The target was the small subunit of 3-isopropylmalate dehydratase from Methanomicrobiales: MENKGTAVCIGEDVDTDMIIAGRYLRTKDRKVWADHAFEDYDPDIAGRLKGSVIIAGKNIGCGSSREQAAIALKEAGVLAVVSPSFARIFFRNLVNTGILVFETDEIKCKDGDEVIFSADEDRVEVAGIRYDAKPISESMKEIIRAGGLIEYMRKRR

The starting design was a 64-residue minibinder: MSEAQQEYKSFKALRQEFREALAATKKKDGPGREDEIDFLEFQIEVTNRLMRETKEEIEEEEAQ

Predicted complex (target, then binder):
């Protein structure tokens, strides 16, 4: 099944503080986290996240291992994150929040480009150019398809 | 049984599934084995945290 989204392009080494600043974590309010996503990187990004695919440079999610970075992206409506490499804990937090992950070669990207993506085919297409993604395990795909770890648990009752 | 009690039981069952998957993965060879082990260990840690949080909810409900 193919999905479509709109590219939001970011650079290399974008860390979890840039995705969601620590100052917002006190509230435990997911809407606040979503509304301020990427505030310390580019404050205009949060308004473009609904229905988006984040196309990042290497090492996305480095720095602290805050789960709230992935939760902020999910609440903001991010469909998938694409990067040449992910910090390990950020990758797992994306899976557990039900966000698709694609590890590909570096993609040249313009904000607003149409992104077609398929987890089943491990493939991303940006502006008509196809990129193969490193396969992830079936167990990870099952959790993402369910909408995250908590939804995965609830559907298995 | 309350909703919180049902969720606790469900997380406990899920943790057991991850423990069994971890044991099975440790018996395999091949590419991706270490990554899958790391993932499953992470999943067990997360389900432990979720069980603690749910147990706190049960205790709060019982204290009311």
């Amino acid at each position: 099944m193919e999905n479509k989204g709109t590219a939001v392009c970011i650079g290399e080494d974008v860390d979890t503080d840039m995705i969601i600043a620590g100052r917002y974590l006190r509230t435990k309010d997911r809407k606040v986290w979503a509304d301020h996503a990427f505030e310390d990187y580019d404050p205009d990004i949060a308004g473009r996240l609904k229905g988006s695919v984040i196309i990042a440079g290497k090492n996305i999610g480095c720095g602290s291992s805050r789960e709230q970075a992935a939760i902020a992206l999910k609440e903001a409506g991010v469909l998938a994150v694409v990067s040449p490499s992910f910090a390990r804990i950020f990758f797992r937090n994306l899976v557990n929040t039900g966000i698709l992950v694609f590890e590909t070669d570096e993609i040249k990207c313009k904000d607003g480009d149409e992104v077609i993506f398929s987890a089943d085919e491990d493939r991303v297409e940006v502006a008509g150019i196809r990129y193969d993604a490193k396969p992830i395990s079936e167990s990870m795909k099952e959790i993402i398809r369910a909408g995250g770890l908590i939804e995965y648990m609830r559907k298995r009752r | 049984m309350s909703e919180a009690q049902q969720e606790y039981k469900s997380f406990k069952a899920l943790r057991q599934e991850f423990r069994e998957a971890l044991a099975a993965t440790k018996k395999k060879d091949g590419p991706g084995r270490e990554d899958e082990i790391d993932f499953l260990e992470f999943q067990i840690e997360v389900t432990n945290r979720l069980m603690r949080e749910t147990k706190e909810e049960i205790e709060e409900e019982e204290a009311q």

The site was mostly helical, with a hydrophobic surface including Ile89, Val95, Met140, Ile143, Leu149, Ile150 and Met153. Polar target residues accompanied it, among them Glu67, Asn96 and arginines 88, 92, 154 and 156. The binder met this site with two helices and served as the first lead. All structures and binding effects described here were computed, not measured.

## Step 1: positions 7, 35, 42 and 49

With aspartate in place of Glu7, glutamine in place of both Asp35 and Arg49, and leucine in place of Phe42, the complex was predicted to be less tight than with the current lead. Leu42 still packed against the target's Ile89 and Arg92, and Asp7 kept the salt bridge to its Arg154. Gln49, however, lost the bridge to target Glu67, a plausible cost.

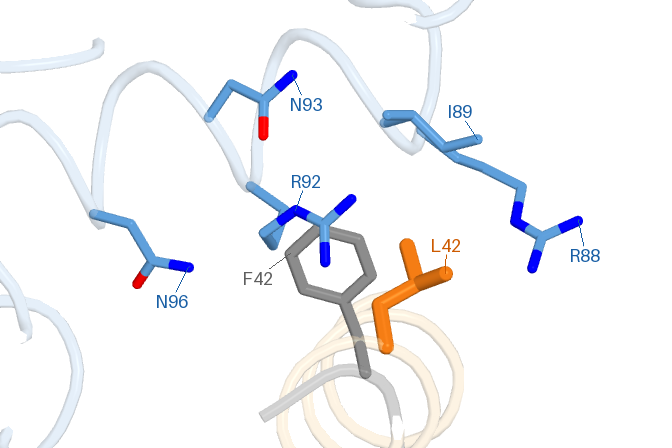
Leucine (orange) in place of binder Phe42 (gray), with target residues including Ile89 and Arg92 in blue. Only one of the repeated predictions is pictured each time, with dashes for its possible hydrogen bonds; a bond that most other predictions lack is treated as absent in the text.

## Step 2: positions 35 and 42

Judged against the current lead, leucine in place of Asp35 and threonine in place of Phe42 greatly diminished predicted binding. No reliable pose emerged. Asp35 had only grazed the target, whereas Phe42 had covered its Ile89 and Arg92, a job for which small, polar threonine was probably ill suited.

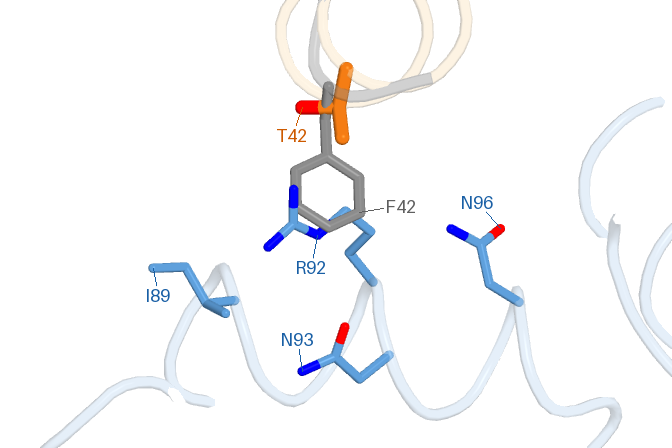
Threonine in place of Phe42, near target Ile89 and Arg92.

## Step 3: positions 42 and 43

The variant with leucine in place of Phe42 and isoleucine in place of Gln43 was modelled as far looser than the current lead, and could not be placed with confidence. Leucine had been compatible with docking in step 1, so suspicion fell on isoleucine, which could not reproduce Gln43's hydrogen bond to target Asn96.

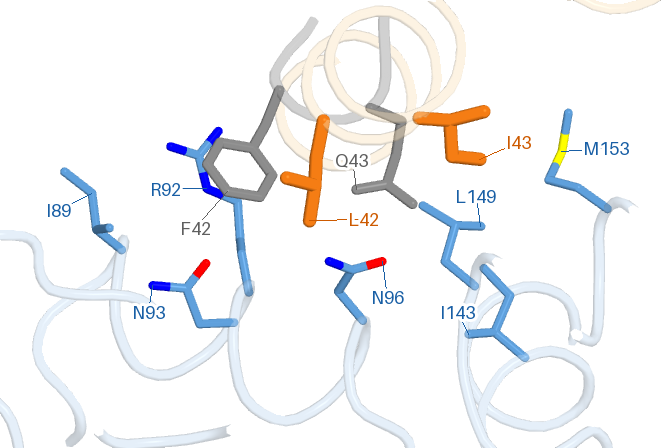
Leucine and isoleucine in place of Phe42 and Gln43, near target Ile89, Arg92 and Asn96.

## Step 4: positions 38 and 43

Glutamate in place of Asp38 and leucine in place of Gln43 yielded a much looser predicted binder. Glu38 added a salt bridge to target Arg92 while keeping the one to Arg88. Leu43 packed on the target's Leu149 but gave up the hydrogen bond to its Asn96, again suggesting that this position needed a polar group.

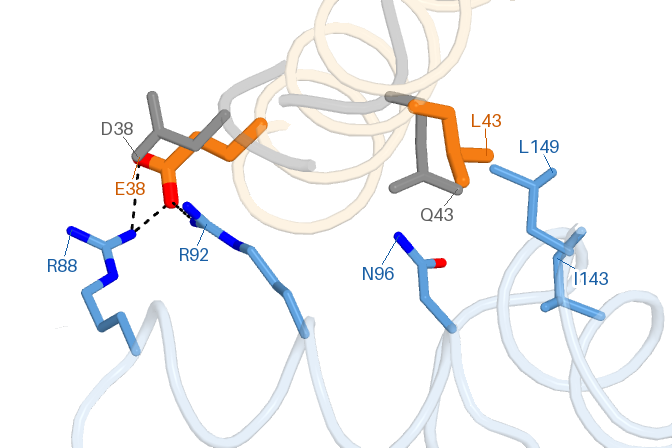
Glutamate and leucine in place of Asp38 and Gln43, near target Arg88, Arg92, Asn96 and Leu149.

## Step 5: positions 3 and 35

With glutamine in place of Glu3 and alanine in place of Asp35, computed binding went down. Neither position held a steady target contact afterward, and only Asp35's glancing touch on target Lys134 disappeared. The contacts did not explain the decline.

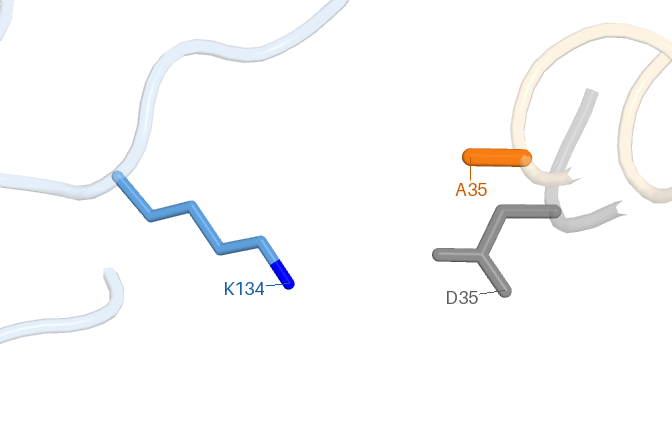
Alanine in place of Asp35, near target Lys134.

## Step 6: positions 18 and 39

With leucine in place of Phe18 and isoleucine in place of Phe39, the complex was expected to be far weaker than with the current lead. Its pose was uncertain. Phe18 had rested on the target's Leu149, and Phe39 on its Val95, Met140 and Ile143. The smaller side chains may have left these surfaces poorly covered.

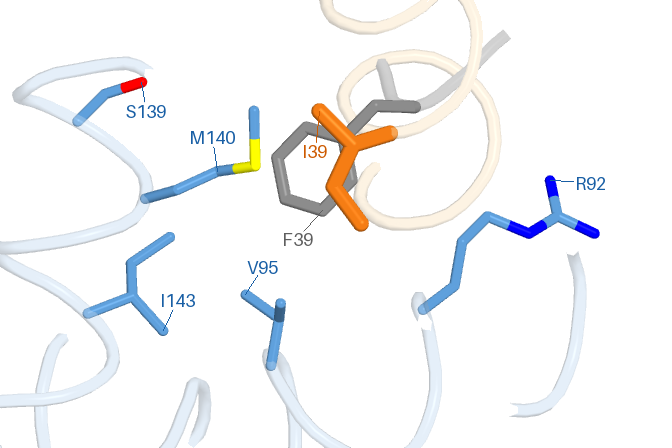
Isoleucine in place of Phe39, near target Val95, Met140 and Ile143.

## Step 7: positions 6 and 46

Relative to the current lead, leucine in place of Gln6 and threonine in place of Val46 improved predicted binding. Leu6 packed against target Arg157, which glutamine had only brushed; arginine's stem offers a nonpolar surface despite its charged tip. Thr46, shaped much like valine, stayed on target Leu149. The new packing seemed the likelier benefit, and both mutations were carried forward.

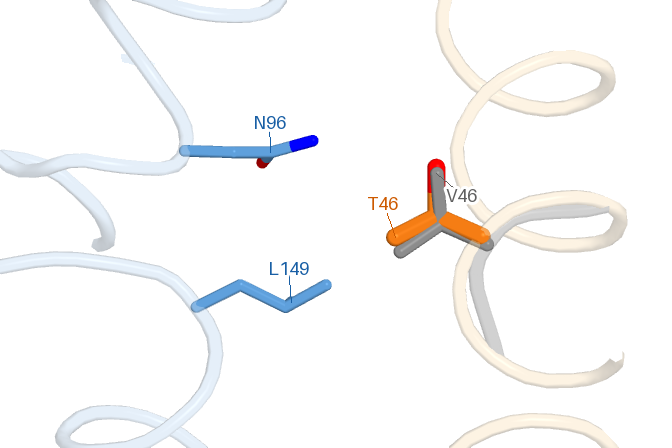
Threonine in place of Val46, near target Asn96 and Leu149.

## Step 8: positions 47 and 50

The variant with valine in place of Thr47 and tyrosine in place of Leu50 was modelled as tighter than the current lead. Val47, like threonine, scarcely reached target Leu149. Tyr50 replaced a marginal contact with packing on the target's Ile150 and Glu67, plus a hydrogen bond to Glu67. Its ring and hydroxyl apparently suited this boundary between nonpolar and charged surface. Both mutations were kept.

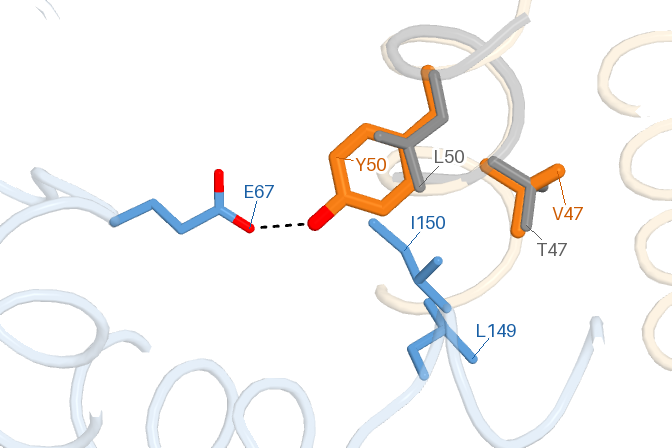
Valine and tyrosine in place of Thr47 and Leu50, near target Glu67, Leu149 and Ile150.

## Step 9: positions 42 and 50

Serine in place of Phe42 and histidine in place of Tyr50 gave a far looser binder in the calculations. Ser42 kept contact with the target's Arg92 but not its Ile89, while His50 kept Ile150 but not Glu67. Both side chains were probably too short to span their sites.

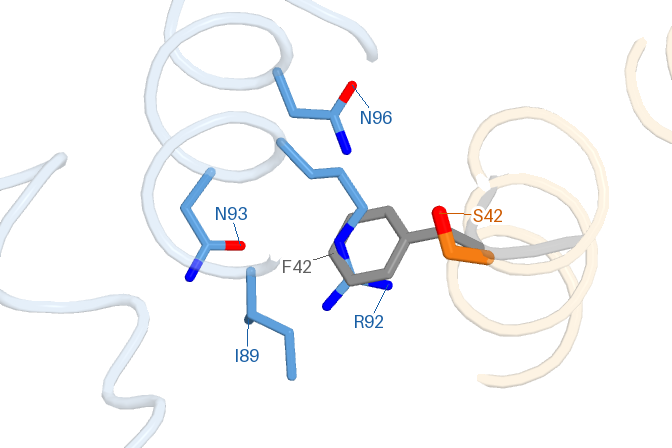
Serine in place of Phe42, near target Ile89 and Arg92.

## Step 10: positions 36 and 38

With methionine in place of Glu36 and serine in place of Asp38, predicted binding stayed about the same. Glu36's hydrogen bond to target Ser139 vanished, while Asp38 had been only skimming the target's Arg88 and Arg92 in this lead. Neither acid appeared essential, and the lead was unchanged.

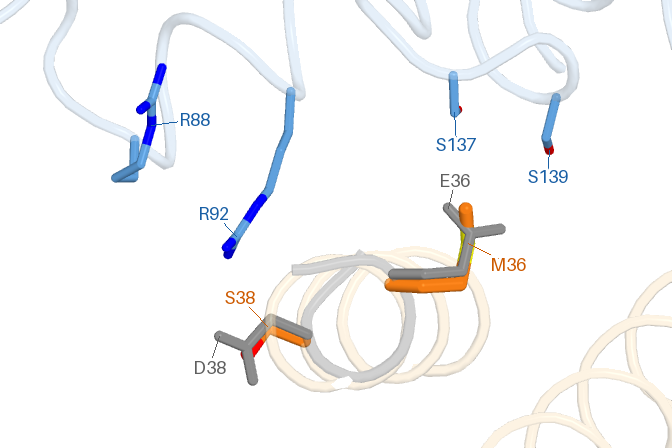
Methionine and serine in place of Glu36 and Asp38, near target Arg88, Arg92, Ser137 and Ser139.

## Step 11: positions 14, 17, 18 and 49

With methionine in place of Leu14, lysine in place of Glu17, tyrosine in place of Phe18 and phenylalanine in place of Arg49, the modelled complex was much weaker than with the current lead. Met14 preserved leucine's contacts, but Tyr18 made only light contact with target Leu149. Lys17 turned a salt bridge with target Arg156 into a meeting of like charges, and Phe49 lay against target Glu67 with no charge to pair. The electrostatic changes were likely contributors.

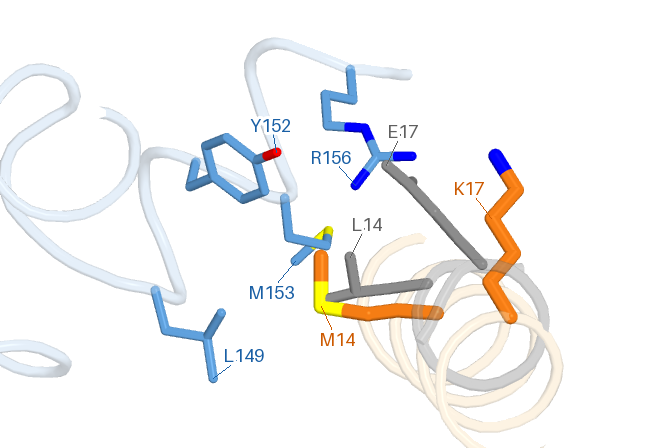
Methionine and lysine in place of Leu14 and Glu17, near target Leu149, Tyr152, Met153 and Arg156.

## Step 12: positions 11, 47, 49 and 50

Judged against the current lead, isoleucine in place of Phe11, leucine in place of Val47, and asparagine in place of both Arg49 and Tyr50 sharply reduced predicted binding. Leu47 gained packing on target Leu149, but binder Leu14 lost it, and Ile11 no longer reached target Ile150. Neither asparagine engaged target Glu67, which probably added to the cost.

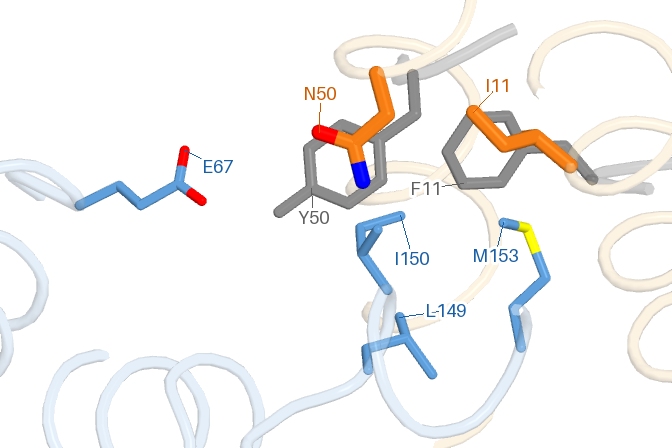
Isoleucine and asparagine in place of Phe11 and Tyr50, near target Glu67, Ile150 and Met153.

## Step 13: positions 18 and 49

The variant with tryptophan in place of Phe18 and methionine in place of Arg49 was computed to be far looser than the current lead. Met49 could not form the salt bridge to target Glu67. Trp18 still packed on target Leu149, but binder Leu14 lost that contact and Phe11 left target Ile150, perhaps because the bulkier ring displaced their helix.

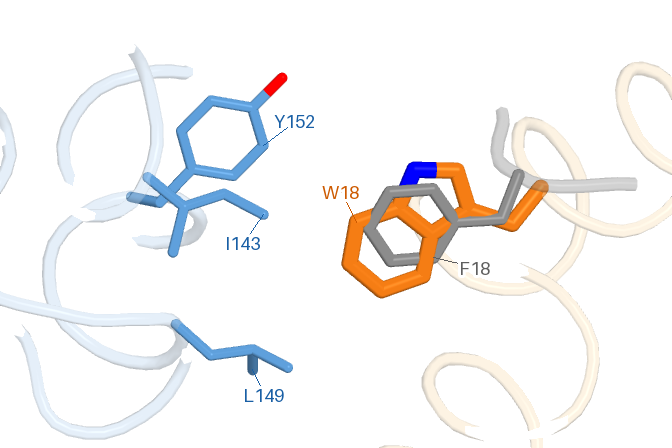
Tryptophan in place of Phe18, near target Ile143, Leu149 and Tyr152.

## Step 14: positions 7, 18, 38 and 50

Tyrosine in place of both Glu7 and Asp38, leucine in place of Phe18 and isoleucine in place of Tyr50 yielded a much looser predicted binder, with no dependable pose. The mutations removed the charge that had paired with target Arg154 and Arg157, the ring on target Leu149 and the hydroxyl bonded to target Glu67. Their individual costs could not be separated.

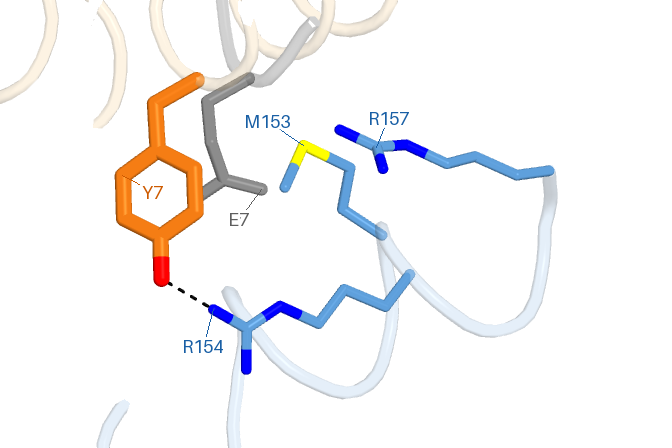
Tyrosine in place of Glu7, near target Met153, Arg154 and Arg157.

## Step 15: positions 7, 10, 35 and 43

With aspartate in place of Glu7, glycine in place of Ser10, glutamate in place of Asp35 and asparagine in place of Gln43, predicted binding went up. Asp7 kept its bridges to the target's Arg154 and Arg157 and packed on Met153, although Gly10 gave up serine's packing there and its hydrogen bond to Arg157. Asn43 preserved the bond to target Asn96. The longer Glu35 reached target Arg88, while binder Glu3 and Asp38 paired with target Arg157 and Arg92, respectively. The added charge pairing may have helped, but Asp7 had also appeared in step 1, and no single mutation could be credited. All were carried forward.

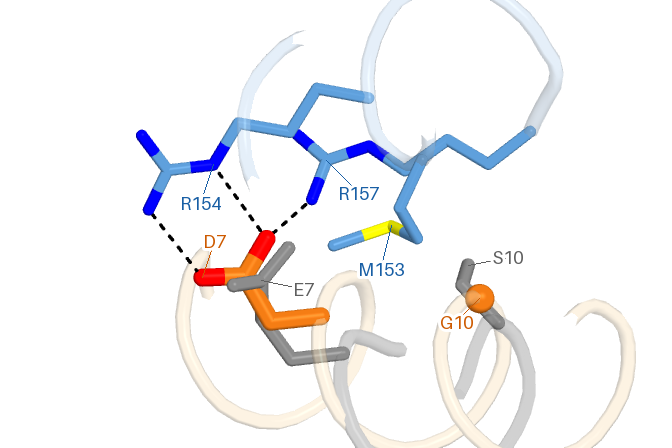
Aspartate and glycine in place of Glu7 and Ser10, near target Met153, Arg154 and Arg157.

## Step 16: positions 11 and 36

With tyrosine in place of Phe11 and lysine in place of Glu36, the complex was predicted to be about as tight as with the current lead. Tyr11 stayed on the target's Met153 but left its Ile150, and Lys36 shed glutamate's faint contacts with target Ser137 and Ser139. These losses seemed tolerable, but the mutations were not adopted.

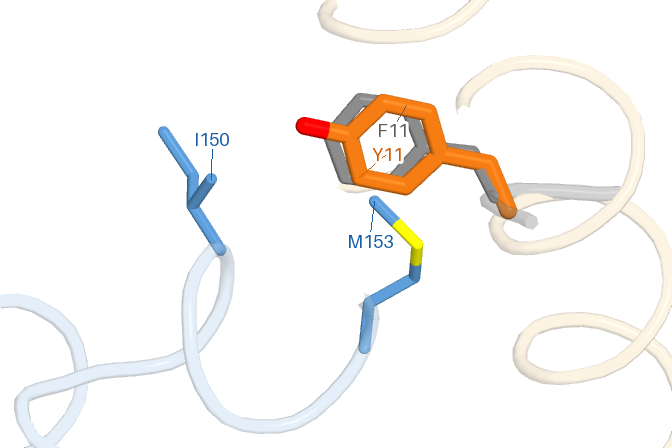
Tyrosine in place of Phe11, near target Ile150 and Met153.

## The final design

The best design was that of step 15, which also carried the mutations of steps 7 and 8. It had a confidently modelled interface and was predicted to bind far better than the start.

Its sequence was: MSEAQLDYKGFKALRQEFREALAATKKKDGPGREEEIDFLEFNIETVNRYMRETKEEIEEEEAQ

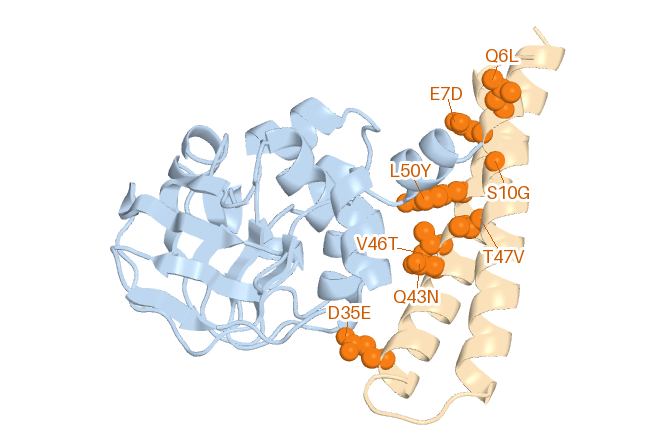
The final complex, with the target pale blue, the binder pale orange and the side chains changed from the start as orange spheres.

Mutations always came in groups, so preferences at single positions remained inferences. The predictions favored a hydrophobic core of binder Phe11, Leu14 and Phe18 over the target's Leu149 to Met153, Phe39 over its Val95, Met140 and Ile143, and Phe42 over its Ile89 and Arg92. Around that core they favored an amide at position 43 for target Asn96, Arg49 and Tyr50 for target Glu67, Leu6 against target Arg157, and acids at positions 7, 17 and 35 facing target arginines. Position 36 tolerated varied chemistry.

They disfavored designs with smaller side chains at 39, 42 or 50, replacements for Phe18, a nonpolar residue at 43, an uncharged one at 49, or a positive charge facing target Arg156.